# Mutating a minibinder against a nucleotide pyrophosphohydrolase

The target is a nucleotide pyrophosphohydrolase from a Candidatus Pacearchaeota archaeon.

Target sequence: MSLKDIQNETDEWVRGFTTSYWTPHEIAVRLAEETGEVAREVNHLYGPKKKKLEEPDNNLGNELADVLFTVVCMANREGIDLQKAWDEMMSKKHYGRDADRFEKRRD

Starting binder sequence: SKEKALSYISESIHNAGFVSEEDANKFAELALRLVREGKTSQEAHAEIRRELMRIAREKGAEEAAEEALARIKWSLVQLVDANN

In silico complex, binder last:
């Protein structure tokens, strides 16, 4: 399943709600909330005393999926191809690492 | 697919509540024509926005039109992809 497939599936799911298409501000607030849920789950898994793990909780996967879903909602609303954005980001990281340390140019 | 993207464009515009199903289908046909002429999804969106907002202003439906226009952005990306 590609990022394009996830964007398509999310778009189809959202279309079931005629009055519930979120504004960009609402999506941004939701993203912050879901990111906070990830942090809370990390604290439960690896924080002091009460949630020391003998049995890992599967809730972190759900919280990460909620973050991803929210990102995809924004991308779809803005017409952003996430795969293309990802590829461009990774290209910049490659050139940044090369420029930092060892090579000024390649021939 | 092309057919699915066109259906989503038409449905999104019709569901805004101020455009007939027939006129919503004409907007989907406009989208297809623009894409076939080589327009980007952004260019097609802008032309569709221009025409849809004209109707919306006459009917006081600008908010509904903006929501429909947001809903079709990804569908226009899909339409461009399917045409290539």
């Amino acid at each position: 399943m590609s990022l394009k497939d996830i964007q398509n599936e999310t778009d189809e799911w959202v279309r079931g709600f005629t009055t519930s298409y979120w504004t960009p501000h609402e999506i941004a607030v939701r993203l912050a909330e879901e990111t906070g849920e990830v942090a809370r789950e990390v604290n439960h898994l690896y924080g002091p005393k009460k949630k020391k793990l003998e049995e890992p909780d599967n809730n972190l996967g759900n919280e990460l999926a909620d973050v991803l879903f929210t990102v995809v909602c924004m991308a779809n609303r803005e017409g952003i191809d996430l795969q293309k954005a990802w590829d461009e980001m990774m290209s910049k990281k490659h050139y940044g690492r090369d420029a930092d340390r060892f090579e000024k140019r390649r021939d | 697919s092309k057919e699915k993207a066109l259906s989503y464009i038409s449905e999104s515009i019709h569901n805004a509540g101020f455009v007939s199903e027939e006129d919503a289908n004409k907007f989907a046909e406009l989208a297809l024509r623009l894409v076939r002429e080589g327009k980007t999804s952004q260019e097609a969106h802008a032309e569709i926005r221009r025409e849809l907002m004209r109707i919306a202003r006459e009917k006081g439906a600008e908010e509904a039109a903006e929501e429909a226009l947001a809903r079709i952005k990804w569908s226009l990306v899909q339409l461009v992809d399917a045409n290539n």

Every structure and binding outcome here comes from computation rather than experiment.

## Candidate 1: methionine in place of Arg71

Would you keep or drop a binder with methionine in place of Arg71?

Result: Drop it; predicted binding suffers. The mutation removes a positive charge from the binder's fourth helix. Neither version is placed reliably on the target, so contacts cannot explain the decline. The starting sequence remains the working design, the one each new mutation is made on.

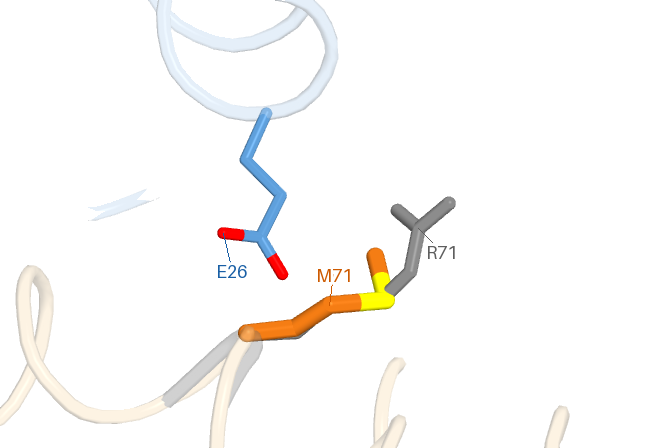
Methionine (orange) in place of Arg71 (gray), with target Glu26 (blue) and the old binder laid onto the new pose. In every panel, a dashed line is a polar contact in that particular model; only those that persist from model to model count as bonds in the text.

## Candidate 2: phenylalanine in place of Tyr8

Does phenylalanine in place of Tyr8 leave binding unchanged?

Result: Yes, predicted binding is essentially unchanged. This side chain in the binder's first helix keeps its ring and loses its hydroxyl. The complex stays too uncertain to interpret, and Tyr8 is retained.

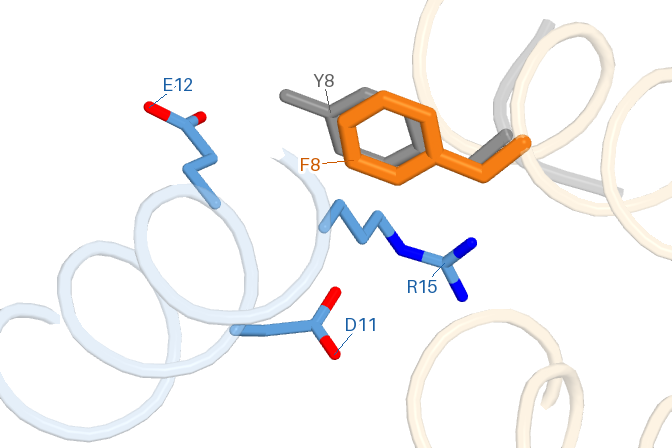
Phenylalanine in place of Tyr8, with target Asp11, Glu12 and Arg15.

## Candidate 3: aspartate in place of Tyr8

What would you expect aspartate in place of Tyr8 to do to binding strength, if anything?

Result: Probably nothing, according to the prediction. Trading the ring for a short acid still leaves the binder without a well-defined position, so the tie says little about this residue's role. The working design stays as it is.

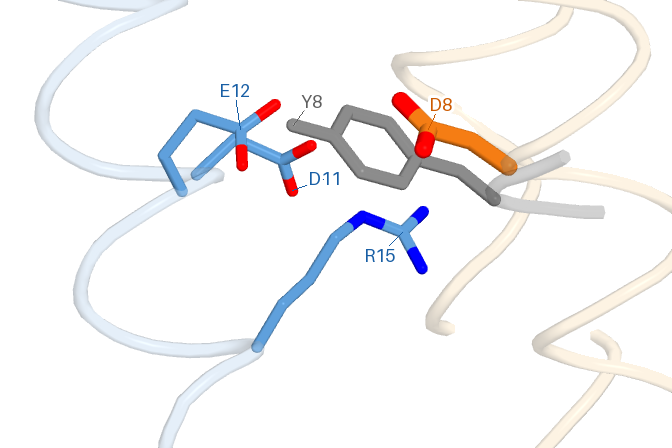
Aspartate in place of Tyr8, with target Asp11, Glu12 and Arg15.

## Candidate 4: asparagine in place of Gln78

Is the candidate with asparagine in place of Gln78 predicted to be the better binder?

Result: Yes, it is predicted to be better. The binder now takes up a credible position, with Asn78 in its fourth helix hydrogen bonding to target Lys4 and Asn8. Asparagine has the same amide as glutamine on a chain one carbon shorter, which may place it at a better distance from these partners. Asn78 is carried forward.

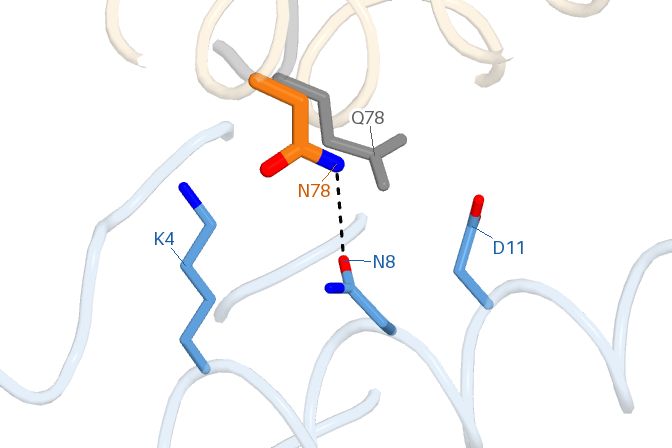
Asparagine in place of Gln78, with target Lys4, Asn8 and Asp11.

## Candidate 5: glutamine in place of Glu67

Is the interaction likely to be reinforced by glutamine in place of Glu67?

Result: No, the modelled interaction is likely left as is. Binder Glu67, in the fourth helix, rests against target Ser20 and hydrogen bonds to the backbone of Tyr21 in the same loop. Glutamine keeps that bond and leans on Tyr21 instead, apparently an even trade. Glu67 stays.

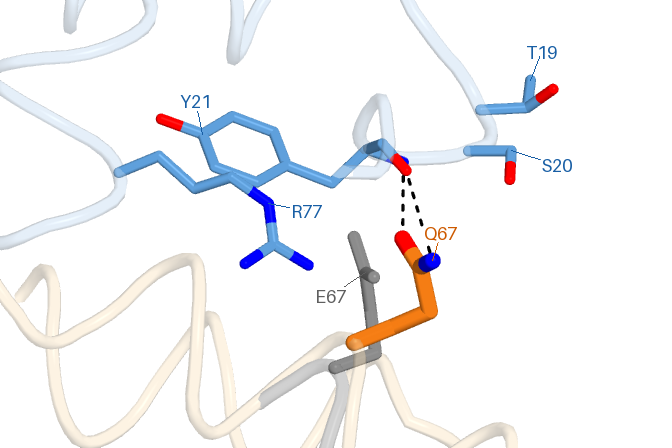
Glutamine in place of Glu67, with target Thr19, Ser20, Tyr21 and Arg77.

## Candidate 6: aspartate in place of Ser12

What would you expect from a binder with aspartate in place of Ser12?

Result: Expect stronger binding, probably. In the binder's first helix, a hydrogen bond from Ser12 to target Arg15 becomes a salt bridge. Pairing opposite charges seems to outweigh the loss of a backbone hydrogen bond between binder Arg71 and that same target arginine. Asp12 joins the working design.

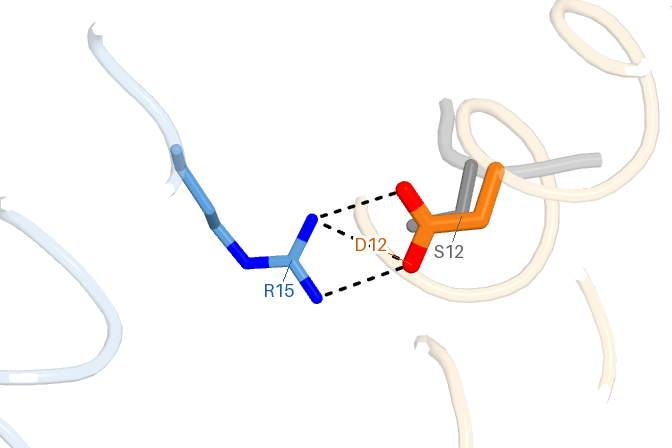
Aspartate in place of Ser12, with target Arg15.

## Candidate 7: histidine in place of Arg71

Would you keep or drop the candidate with histidine in place of Arg71?

Result: Drop it; computed binding suffers. Binder Arg71 hydrogen bonds to the backbone of target Thr19 and lies against Tyr21. Histidine touches target Ser20 and Tyr21 and bonds to the Tyr21 backbone instead. The shorter ring may not reach Thr19, and its new contacts apparently do not compensate.

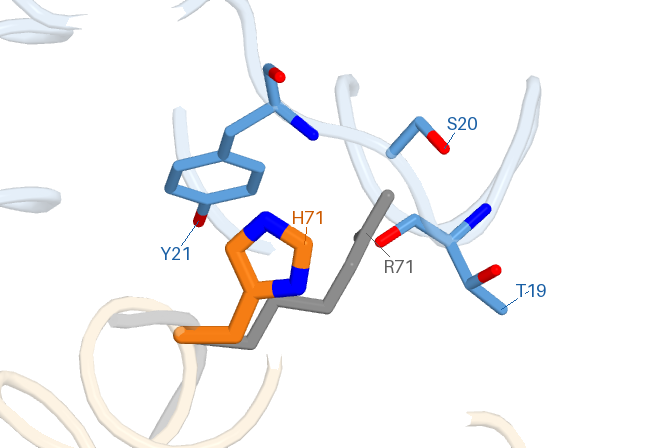
Histidine in place of Arg71, with target Thr19, Ser20 and Tyr21.

## Candidate 8: arginine in place of Glu67

Does arginine in place of Glu67 leave binding unchanged?

Result: Yes, it is predicted to be about the same. Binder residue 67 exchanges its hydrogen bond to the target Tyr21 backbone for packing against that residue, while binder Arg71 loses its own contact with Tyr21. Tolerance of a charge reversal suggests that the acid is not essential. The working design keeps Glu67.

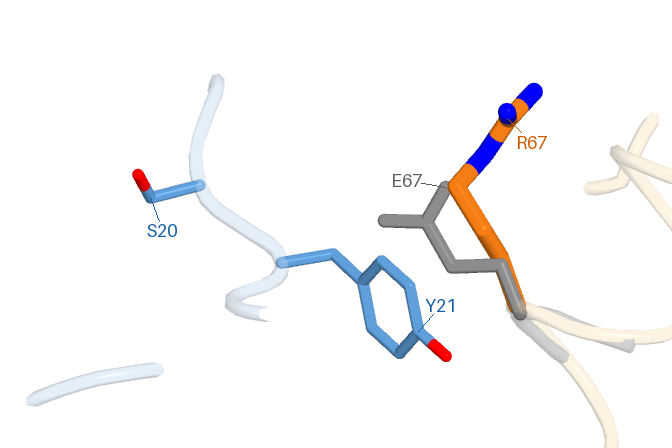
Arginine in place of Glu67, with target Ser20 and Tyr21.

## Candidate 9: phenylalanine in place of Asn78

What, if anything, would you expect phenylalanine in place of Asn78 to do to binding?

Result: It is predicted to weaken binding greatly. Phenylalanine cannot make the hydrogen bonds that binder Asn78 forms with target Lys4 and Asn8, and the binder no longer docks convincingly. A bulky nonpolar ring probably fits poorly at this polar site. Asn78 stays.

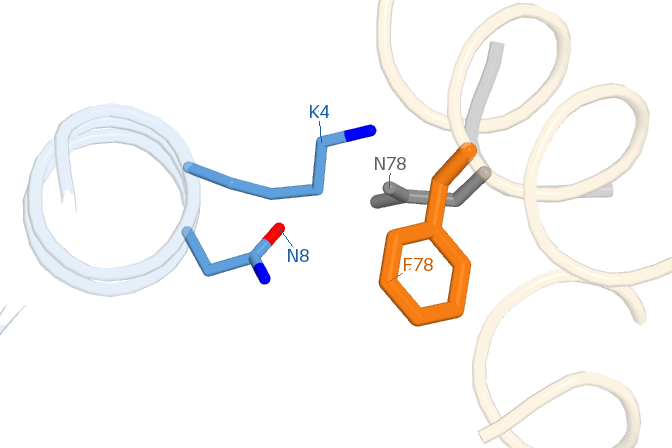
Phenylalanine in place of Asn78, with target Lys4 and Asn8.

## Candidate 10: glutamine in place of Glu67

With Asp12 now in the binder, is glutamine in place of Glu67 likely to reinforce the interaction?

Result: No, the prediction leaves it much as it was. Glutamine preserves the hydrogen bond to the target Tyr21 backbone and adds packing there, but binder Arg71 loses its bond to the target Thr19 backbone. Gain and loss may cancel, and the mutation is not adopted.

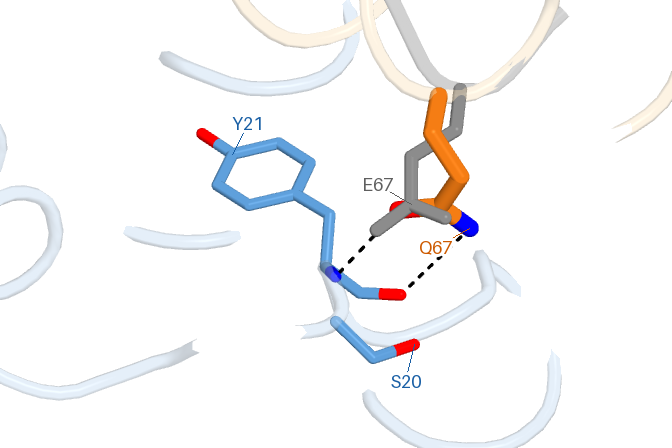
Glutamine in place of Glu67, with target Ser20 and Tyr21.

## Candidate 11: aspartate in place of Ala70

What would you expect if the binder had aspartate in place of Ala70?

Result: Expect roughly unchanged binding. Binder Ala70, in the fourth helix, sits against target Arg77, and aspartate forms a salt bridge with it instead. The attraction may only repay the cost of stripping water from the charged groups. Ala70 is retained.

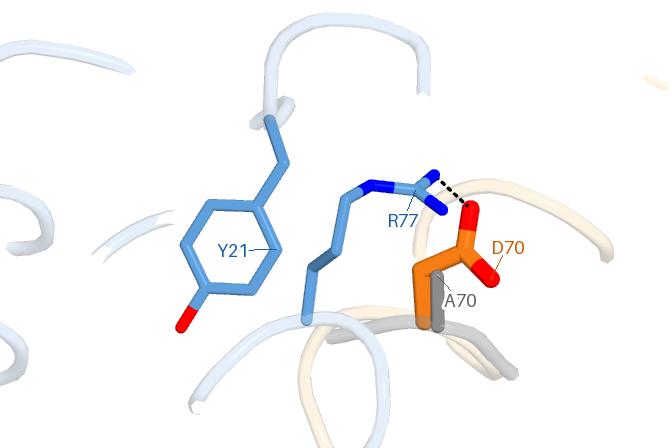
Aspartate in place of Ala70, with target Tyr21 and Arg77.

## Candidate 12: alanine in place of Tyr8, aspartate in place of Asn78

Would you keep or drop a binder with both alanine in place of Tyr8 and aspartate in place of Asn78?

Result: Drop it; predicted binding suffers badly. In the working design, Tyr8 hydrogen bonds to target Glu12 and lies against Glu12 and Arg15, while binder Asn78 bonds to target Lys4 and Asn8. The double mutant has no dependable placement. Losing the ring, replacing the amide with an acid, or both could be responsible; this candidate cannot separate them.

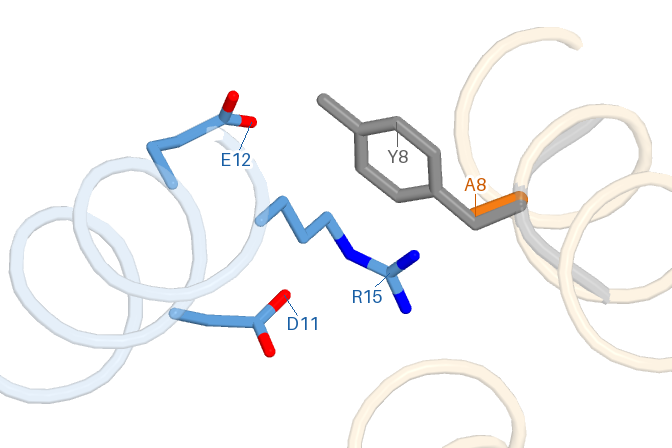
Alanine in place of Tyr8, with target Asp11, Glu12 and Arg15 and the candidate laid onto the earlier design's pose.

## Candidate 13: leucine in place of Arg71

Does leucine in place of Arg71 leave binding unchanged?

Result: No, modelled binding goes down. Leucine contacts target Ser20 and Tyr21, but its side chain cannot replace arginine's hydrogen bond to the Thr19 backbone. As with histidine, packing on this loop alone seems too little compensation. Arg71 stays.

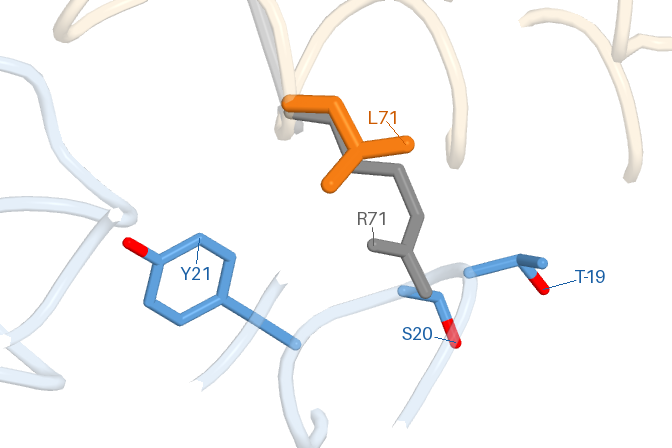
Leucine in place of Arg71, with target Thr19, Ser20 and Tyr21.

## Candidate 14: serine in place of Lys73, glutamine in place of Ser75

Is the candidate with serine in place of Lys73 and glutamine in place of Ser75 predicted to be the better binder?

Result: Yes, it is predicted to be better. Both positions are in the binder's fourth helix. Lys73 lies against target Glu78 and Gly79 and forms a salt bridge with Glu78, whereas serine hydrogen bonds to the target Arg77 backbone. At binder position 75, the longer glutamine bonds to target Asp11, where serine bonds to Arg15.

Binder Arg71 also loses its packing on target Tyr21, and binder Trp74 its contact with target Asp81. The helix may be settling a little differently, though neither mutation can be credited alone. Both are carried forward.

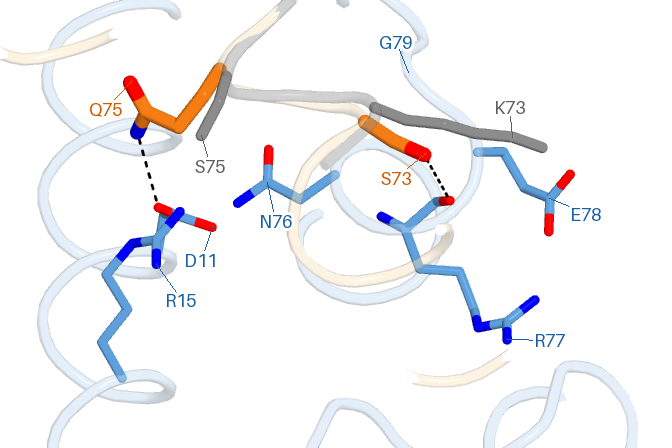
Serine in place of Lys73 and glutamine in place of Ser75, with target Asp11, Arg15 and Asn76 through Gly79.

## Candidate 15: methionine in place of Arg71

In this working design, is methionine in place of Arg71 likely to reinforce the interaction?

Result: Yes, the computed interaction is reinforced. Binder Arg71 now bonds to the backbone of target Thr18 and Thr19 and touches Ser20, but its positive charge lies close to that of target Arg15. Methionine gives up those loop hydrogen bonds, keeps a backbone hydrogen bond to Arg15 and nestles against target Val14, Arg15, Ser20 and Tyr21. Binder Glu67 also gains a backbone hydrogen bond to target Ser20.

Relief of repulsion and broader packing plausibly explain the gain. The same mutation lowers predicted binding in the starting design, so its benefit appears to depend on the mutations adopted since. Met71 enters the working design.

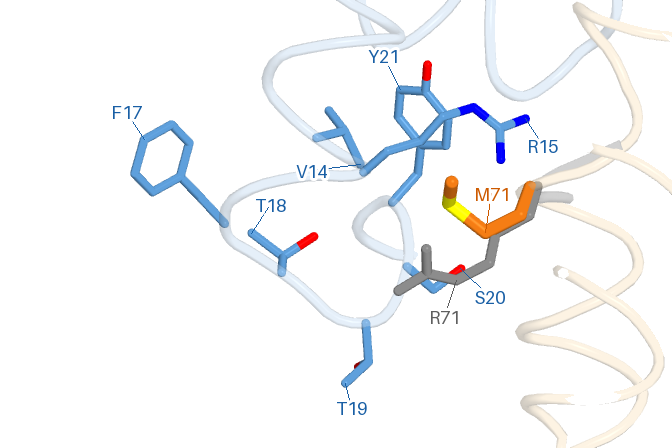
Methionine in place of Arg71, with target Val14, Arg15 and Phe17 through Tyr21.

## Candidate 16: glutamine in place of Glu67

What would you expect from glutamine in place of Glu67 in the binder that carries Met71?

Result: Expect stronger binding, probably. Both residues rest on target Ser20 and make a backbone hydrogen bond to it, so the local contacts do not explain the gain. Elsewhere, binder Ser73 begins to pack against target Arg77, which could reflect a small shift of the helix. Gln67, neutral in earlier settings, is now carried forward.

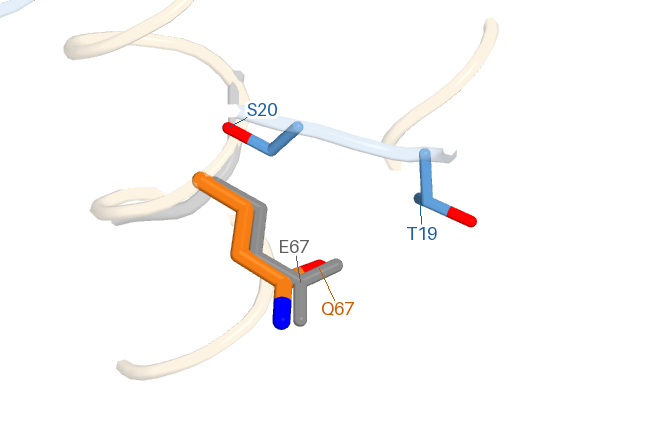
Glutamine in place of Glu67, with target Thr19 and Ser20.

## Candidate 17: arginine in place of Met71

What would you expect arginine in place of Met71 to do to binding strength, if anything?

Result: It is predicted to weaken binding sharply. Arginine bonds to the target Thr19 backbone and still touches Tyr21, but loses methionine's packing on target Val14, Arg15 and Ser20 and the backbone bond to Arg15. Binder Gln67 also loses its backbone bond to Ser20. This supports the idea that methionine's broad contact helps seat the helix in this design. Met71 stays.

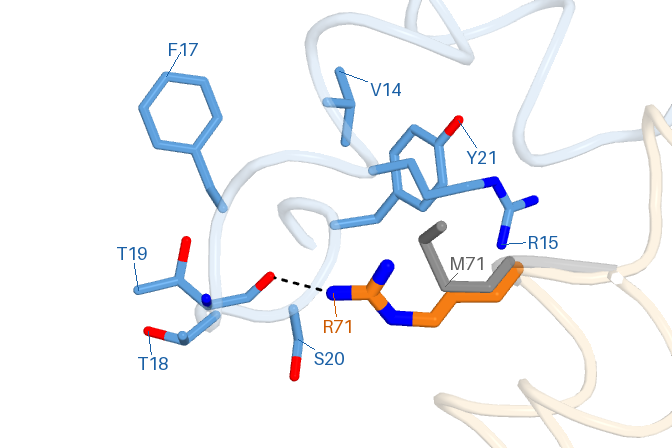
Arginine in place of Met71, with target Val14, Arg15 and Phe17 through Tyr21.

## Candidate 18: leucine in place of Ala70

Is the candidate with leucine in place of Ala70 predicted to be the better binder?

Result: No, it is predicted to be far worse. Binder Ala70 fits against target Arg77, whereas with leucine the whole arrangement becomes uncertain. Since aspartate is tolerated in an earlier design, the likely problem is leucine's greater bulk, with no charge to pair with the arginine. Ala70 stays.

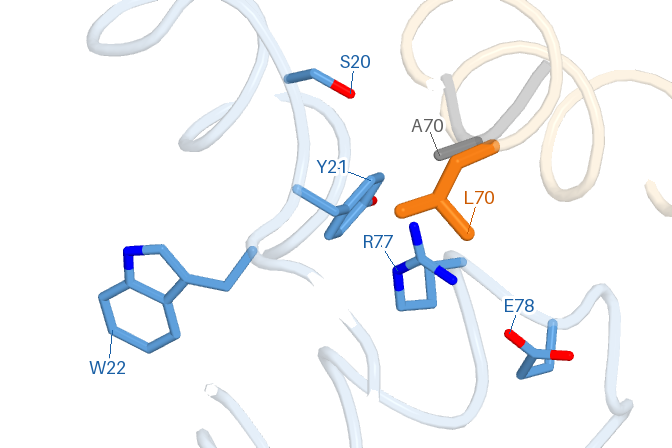
Leucine in place of Ala70, with target Ser20, Tyr21, Trp22, Arg77 and Glu78 and the candidate laid onto the earlier design's pose.

## The combined mutations

The best design overall is candidate 16, predicted to bind far better than the start and modelled with a confident interface. Its new residues are Asp12, Gln67, Met71, Ser73, Gln75 and Asn78.

Final binder sequence: SKEKALSYISEDIHNAGFVSEEDANKFAELALRLVREGKTSQEAHAEIRRELMRIAREKGAEEAAEQALAMISWQLVNLVDANN

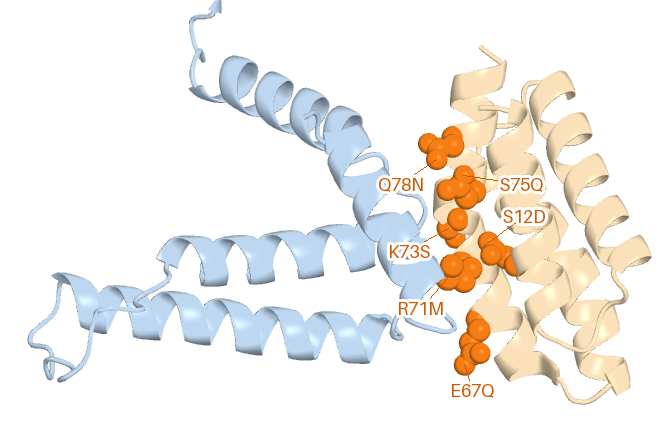
The whole final complex, with the target pale blue, the binder pale orange and the side chains that differ from the start as orange spheres.

## What this target wants from a binder

The predictions favor an interface carried mainly by the binder's fourth helix. A short amide at position 78 hydrogen bonds to target Lys4 and Asn8. Nearby, binder Trp74, never mutated, spreads its large ring system over target Lys4, Gln7, Asp11, Asn76 and Asp81. Binder Ser73 and Gln75 are favored as a pair, bonding to the target Arg77 backbone and Asp11 respectively. With these present, the predictions prefer flexible, nonpolar methionine at 71, against target Val14, Arg15, Ser20 and Tyr21, and then neutral glutamine at 67.

On the binder's first helix, they favor an acid at position 12 to pair with target Arg15. Binder Tyr8 and Lys4 engage target Glu12 in the final model, though their separate contributions are not established.

The predictions argue against a bulky nonpolar residue at binder position 70 or 78, against combining Ala8 with Asp78, and against returning arginine to 71 in the final design. Histidine and leucine at 71 also fall short where tried. Because the preferences at 67 and 71 change as the design changes, a mutation there is best judged in the sequence that will carry it.